The target is a ProQ/FinO domain-containing protein from Enterobacterales.

Target sequence: MRPADAVQTLSTHWPGLYAGGQLRPLAIGVREQLFADAERRALPLSKKVIRRCLKTLTRTETYLSGLTAGVACYNADGSVESLIPPERERAATAKLARIQADKPKKQAAKAPATDEKKEH

Starting minibinder sequence: SAEGERLEEELRRAFAGRSYGKTVINFYRAVRRVFPPEEVRRAFRELMAARGDVGRVIEAIERIQRRNPRYAAKIADSFEAALLLLRRAQ

Modelled complex:
Amino acid sequence: MRPADAVQTLSTHWPGLYAGGQLRPLAIGVREQLFADAERRALPLSKKVIRRCLKTLTRTETYLSGLTAGVACYNADGSVESLIPPERERAATAKLARIQADKPKKQAAKAPATDEKKEH
Amino acid sequence: SAEGERLEEELRRAFAGRSYGKTVINFYRAVRRVFPPEEVRRAFRELMAARGDVGRVIEAIERIQRRNPRYAAKIADSFEAALLLLRRAQ
């Protein structure tokens, strides 16, 4: 899925997830909120499409670099869910490091899976 | 720094058991990230003095914001979110 298509889909149906053209840090449970809201509103969106949009956008360097401790994260309705705790920042930093290690022409040698849980 | 980690732990202990305690600690971490060290220490003292009363914590955060408007603007969402969450806890 192209990032521009994912942005269009999410910003059209859930504008509260965006501020200044950027995806806000998302509440941990936001995916299930989008599923429920899309079903309740009878939106022309499958769970598969919603999941693909979230994967496309939450795996970007731009998004991950914004997940620092003390930053607000948001529910689908645009309300604040909480301030990001340090364990979530550590997970985002680890993902960023893997992305940056993979940027050179040469492949990263490390496996992407670790013992630590990886939740979006 | 070792001092910063020690002060954060002291703050965490002071707010332990409060429903809003995690909000206070995570807010303090946002302040530590962007405020100069002397202002971080001042924010620590303000929050510690406000312990035990969520209304006093709200007032302390508002004072921190007014004292350092340019630094606070760098983490404006953290200030807004912290105040919203604390007002819910009142």

All structures and binding outcomes described here were computed, not measured.

The first mutant, built on the starting design as template, carried L85V. Leu85, in the binder's helix 6, had rested against Val80 and Ser82 of the target. With this change, the binder was expected to bind less tightly. The mutant could not be placed on the target with confidence, so there were no new contacts to read. Valine is shorter and less suited to a helix than leucine, and may have failed to reach the same surface.

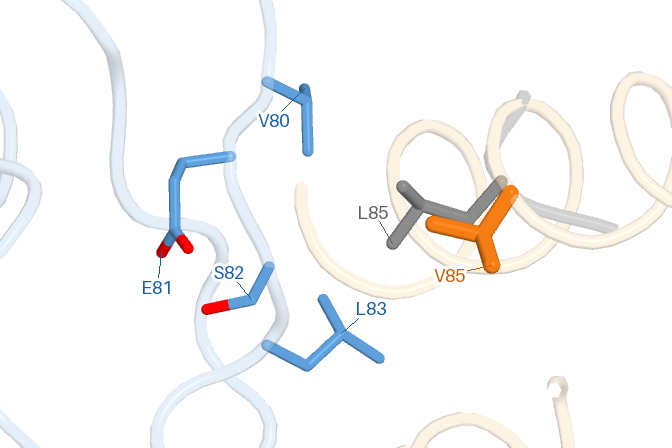
L85V laid onto the template's pose, with the old side chain gray, the new one orange, and target residues Val80, Glu81, Ser82 and Leu83 blue. These views use one predicted model apiece and draw its polar contacts as dashes; the text goes by what most predictions agree on, which may be fewer bonds.

One turn along that helix, R88F replaced an arginine that had hydrogen-bonded to the backbone of the target's Val80. The predicted grip on the target loosened. No reliable bound arrangement emerged, but a phenylalanine side chain cannot donate a hydrogen bond, and losing that link to the backbone was the likely cost.

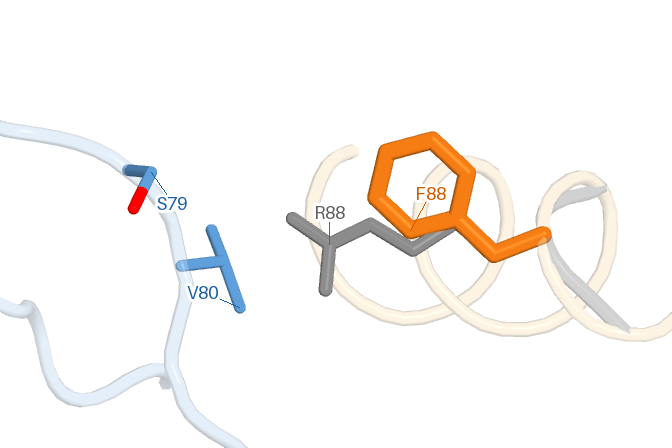
R88F superimposed on the template's pose, beside target residues Ser79 and Val80.

In the binder's helix 2, R33L changed an arginine that had lain against the target's Thr68. This was probably a worse binder, and its position on the target was uncertain. Leucine keeps some of arginine's greasy stem but lacks its reach and polar tip, either of which may have mattered beside a threonine in a loop.

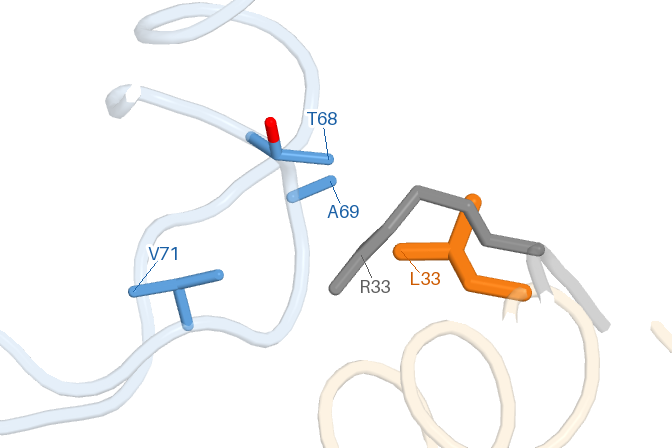
R33L with target residues Thr68, Ala69 and Val71.

S78L altered a helix 6 serine that had made a hydrogen bond to the backbone of the target's Gly70. The calculations suggested that it left affinity lower. They gave no trustworthy view of the complex, though leucine has no hydroxyl to offer, and its bulk would presumably be awkward so near the target's main chain.

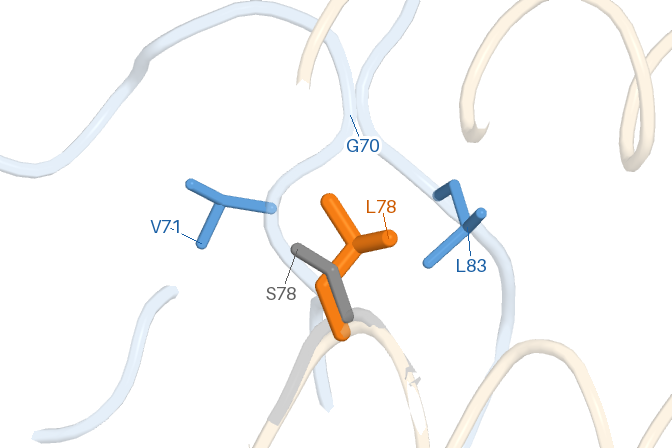
S78L overlaid on the template's pose, near target residues Gly70, Val71 and Leu83.

R33Y returned to the binder's Arg33 and its contact with the target's Thr68, this time with an aromatic ring. The mutant was classed as likely to reduce affinity, and it had no well-defined binding mode. Since neither leucine nor tyrosine could stand in for arginine, the position seemed to call for a long, flexible, charged side chain. The template kept Arg33.

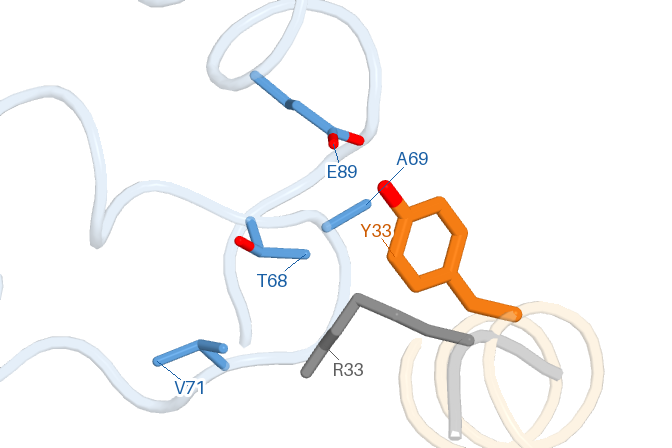
R33Y with target residues Thr68, Ala69, Val71 and Glu89.

The change A30E fell on a helix 2 alanine that had sat against the target's Gly70. With glutamate there, the binder was expected to hold less tightly, and its contacts could not be assigned with confidence. Glycine lets a neighboring helix come very close, so there was probably little room for a larger side chain and little water to solvate its charge.

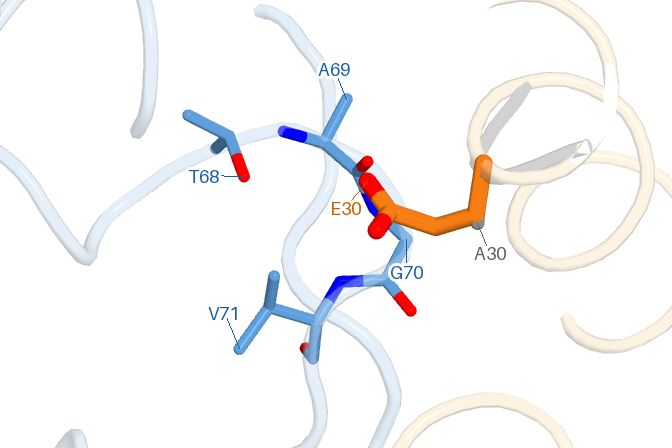
A30E laid onto the template's pose, facing target residues Thr68, Ala69, Gly70 and Val71.

A81V enlarged a helix 6 alanine that had touched the target's Val80. The modelled grip slackened, and the mutant found no convincing seat on the target. Valine's branched side chain may have crowded a spot where a single methyl group already fitted, or it may have strained the helix.

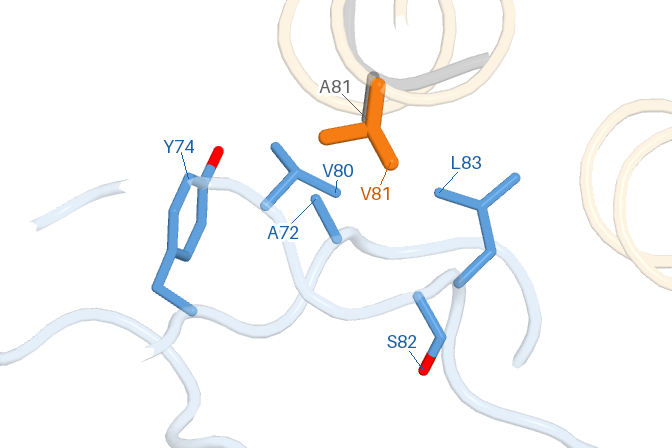
A81V superimposed on the template's pose, among target residues Ala72, Tyr74, Val80, Ser82 and Leu83.

Y71L lay in the binder's helix 5, where Tyr71 had made no lasting contact with the target. It was predicted to be a far better binder, and it became the template. Leu71 made no lasting contact either, so the contacts did not explain the gain. One possibility is that leucine fitted better within the binder's own fold and helped position the helices that meet the target.

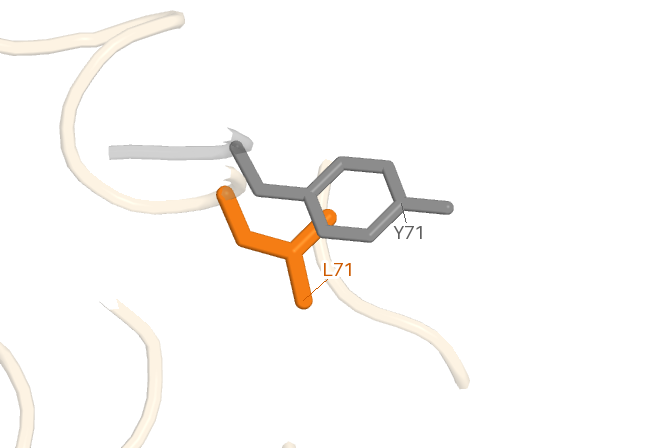
Y71L, with no target residue near enough to be drawn.

On that background, L84E put a charge in place of a helix 6 leucine that had leaned on the target's Val80. The prediction was that it left affinity higher, and it joined Y71L in the template. Glu84 still lay against Val80, so no new contact accounted for the result. Its methylene groups could plausibly maintain the packing while its carboxylate faced water, which would suit the rim of an interface.

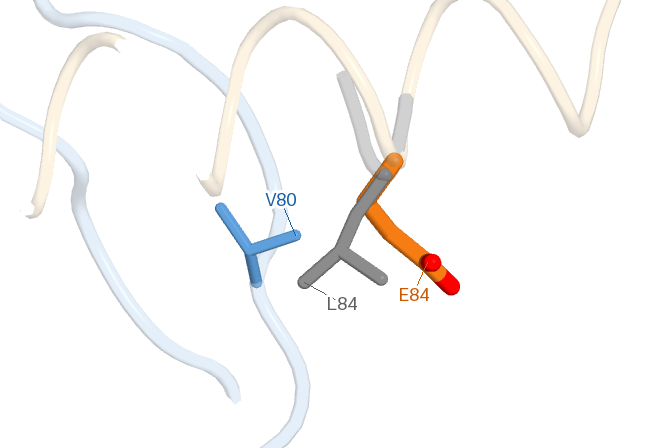
L84E beside target residue Val80.

R29P changed a helix 2 arginine that had lain across the target's Ala69 and Pro86. The computed verdict was a large reduction in affinity, with no dependable placement of the binder. Proline lacks the backbone amide hydrogen that a helix relies on, and it probably distorted the stretch carrying the binder's Asn26, Ala30 and Arg33.

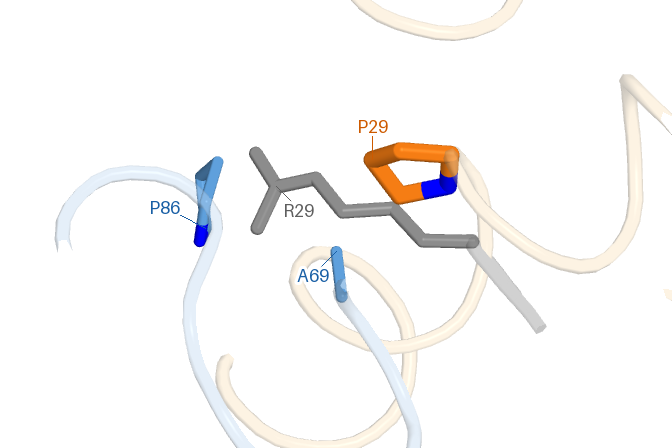
R29P overlaid on the template's pose, next to target residues Ala69 and Pro86.

In the same helix, F27I replaced a phenylalanine that had only grazed the target's Leu83. With this change, the binder was expected to bind far less tightly. Ile27 still brushed Leu83, but the binder's Asn26 lost its contact with the target's Pro85, and its Arg29 came away from the target's Ala69. Those losses at a distance suggested that the ring of Phe27 helped brace helix 2 in its binding position.

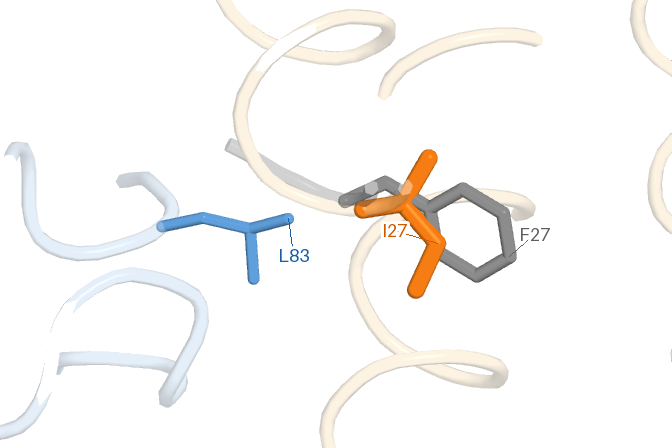
F27I near target residue Leu83.

Next door, N26Y changed a binder asparagine that had hydrogen-bonded to the backbone of the target's Leu83 and nestled against both Leu83 and Pro85. The predicted grip loosened greatly, and where the mutant would sit was unclear. Asparagine's short amide is well suited to pairing with the exposed backbone of a strand. Tyrosine carries its polar group much farther out and probably could neither make that bond nor fit the space.

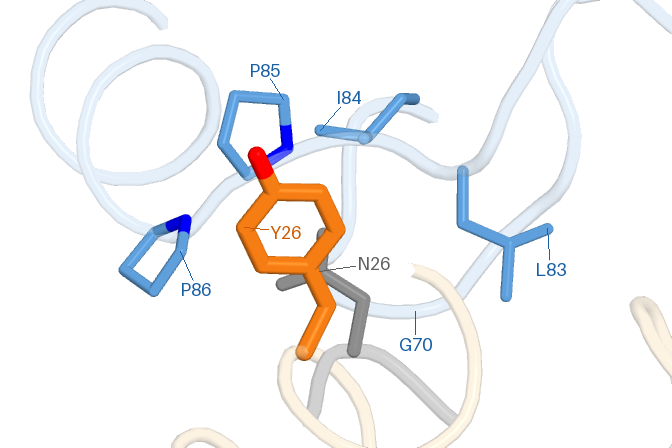
N26Y with target residues Gly70, Leu83, Ile84, Pro85 and Pro86.

D77F swapped in a ring for a helix 6 aspartate that had made only glancing contact with the target's Ala72 and Tyr74. This was probably a much worse binder. No credible complex was obtained, and such light contacts did not explain so large a drop. The ring may have been too bulky for the gap, or the aspartate's charge may have served the binder's own structure.

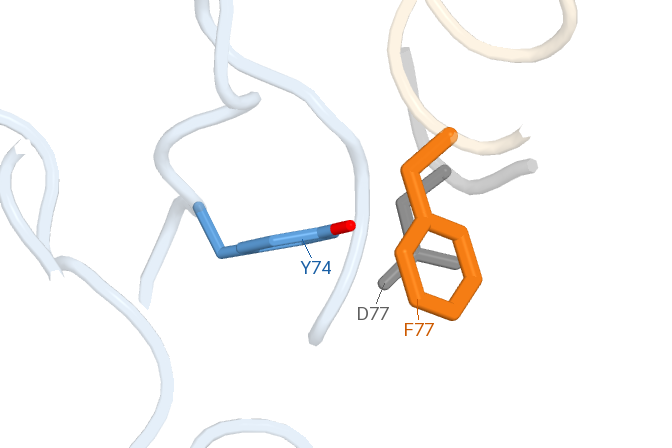
D77F beside target residue Tyr74.

R29F revisited the binder's Arg29, which in the template still rested on the target's Ala69 and Pro86. By the calculation, it left affinity higher, and it was carried into the template alongside Y71L and L84E. Phe29 covered the same residues, and the binder's Arg33 gained a hydrogen bond to the target's Thr68. Alanine and proline present a nonpolar patch, which a flat ring likely matched better than a charged side chain did. Unlike proline at this position, phenylalanine could also leave the helix intact.

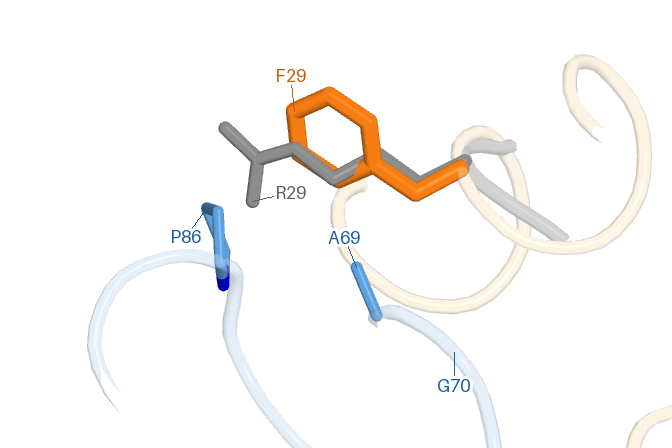
R29F with target residues Ala69, Gly70 and Pro86.

L85Y put a larger residue at the binder's Leu85, still in contact with the target's Val80 and Ser82. The mutant was predicted to reduce affinity sharply. Tyr85 gave up that packing and merely skimmed the target's Glu81. The binder's Ala81 picked up a contact with the target's Leu83, but Arg88 lost its hydrogen bond to the target's Val80 backbone, and Arg33 lost both its bond to and its packing against the target's Thr68. The ring apparently shifted the whole binder. Taken with the valine mutant, this pointed to a site fitted to leucine's size and shape.

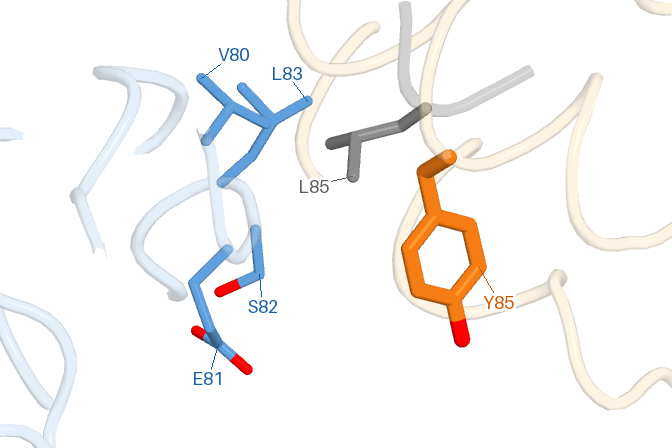
L85Y with target residues Val80, Glu81, Ser82 and Leu83.

In the binder's helix 1, R12Y replaced an arginine that had scarcely reached the target's Pro86. With tyrosine there, the binder was expected to bind about as tightly as before, and the template stayed as it was. Tyr12 made no persistent contact with the target, and the position was probably too peripheral for the exchange to matter.

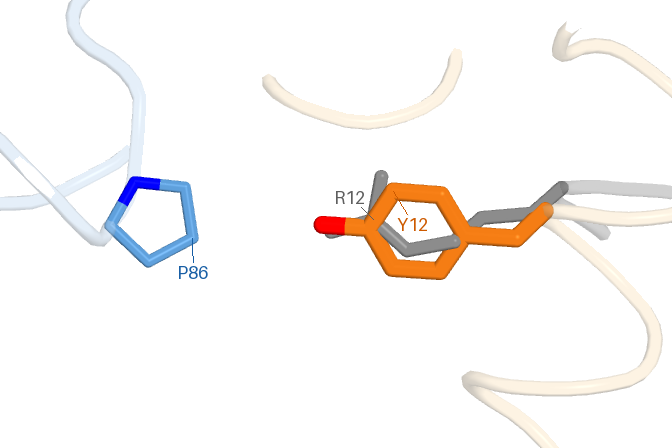
R12Y near target residue Pro86.

The best design overall was thus the one carrying Y71L, L84E and R29F. It was predicted to bind far better than the starting design, and its interface was modelled with confidence.

Final sequence: SAEGERLEEELRRAFAGRSYGKTVINFYFAVRRVFPPEEVRRAFRELMAARGDVGRVIEAIERIQRRNPRLAAKIADSFEAALELLRRAQ

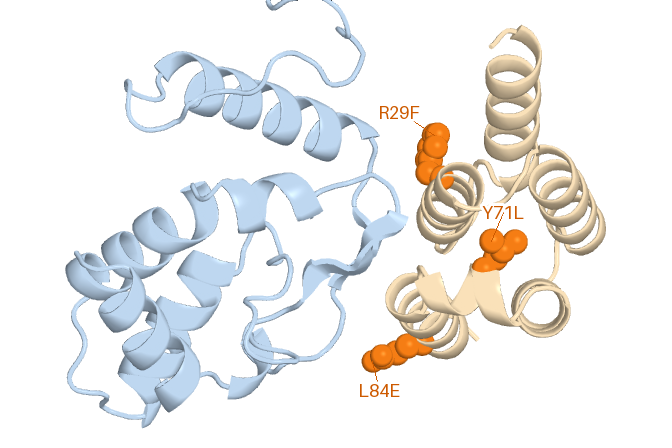
The whole final complex, with the target pale blue, the binder pale orange, and the side chains changed by R29F, Y71L and L84E as orange spheres.

The predictions favored a binder that laid helices 2 and 6 against the target's Thr68 to Gly70 and Val80 to Pro86 segments, with polar side chains reaching the target's backbone. In the final model, the binder's Asn26 bonded to the main chain of Leu83, Ser78 to that of Gly70, and Arg88 to that of Val80, while Arg33 bonded to Thr68 and the main chain of Ala69. Between these anchors, alanine was preferred at binder positions 30 and 81, leucine at 85 against the target's Val80 and Ser82, and phenylalanine at 29 over the target's Ala69 and Pro86. Glutamate did better than leucine at binder position 84. The binder's Leu71, Phe27 and Asp77 were also favored, although they touched the target lightly or not at all.

The changes to avoid, on these predictions, were trading the hydrogen-bonding side chains for greasy or aromatic ones, enlarging the closely packed alanines, making Leu85 smaller or larger, and putting proline into helix 2. Nor was a residue with little target contact necessarily free to change, since some of the largest computed effects, in both directions, came from such positions.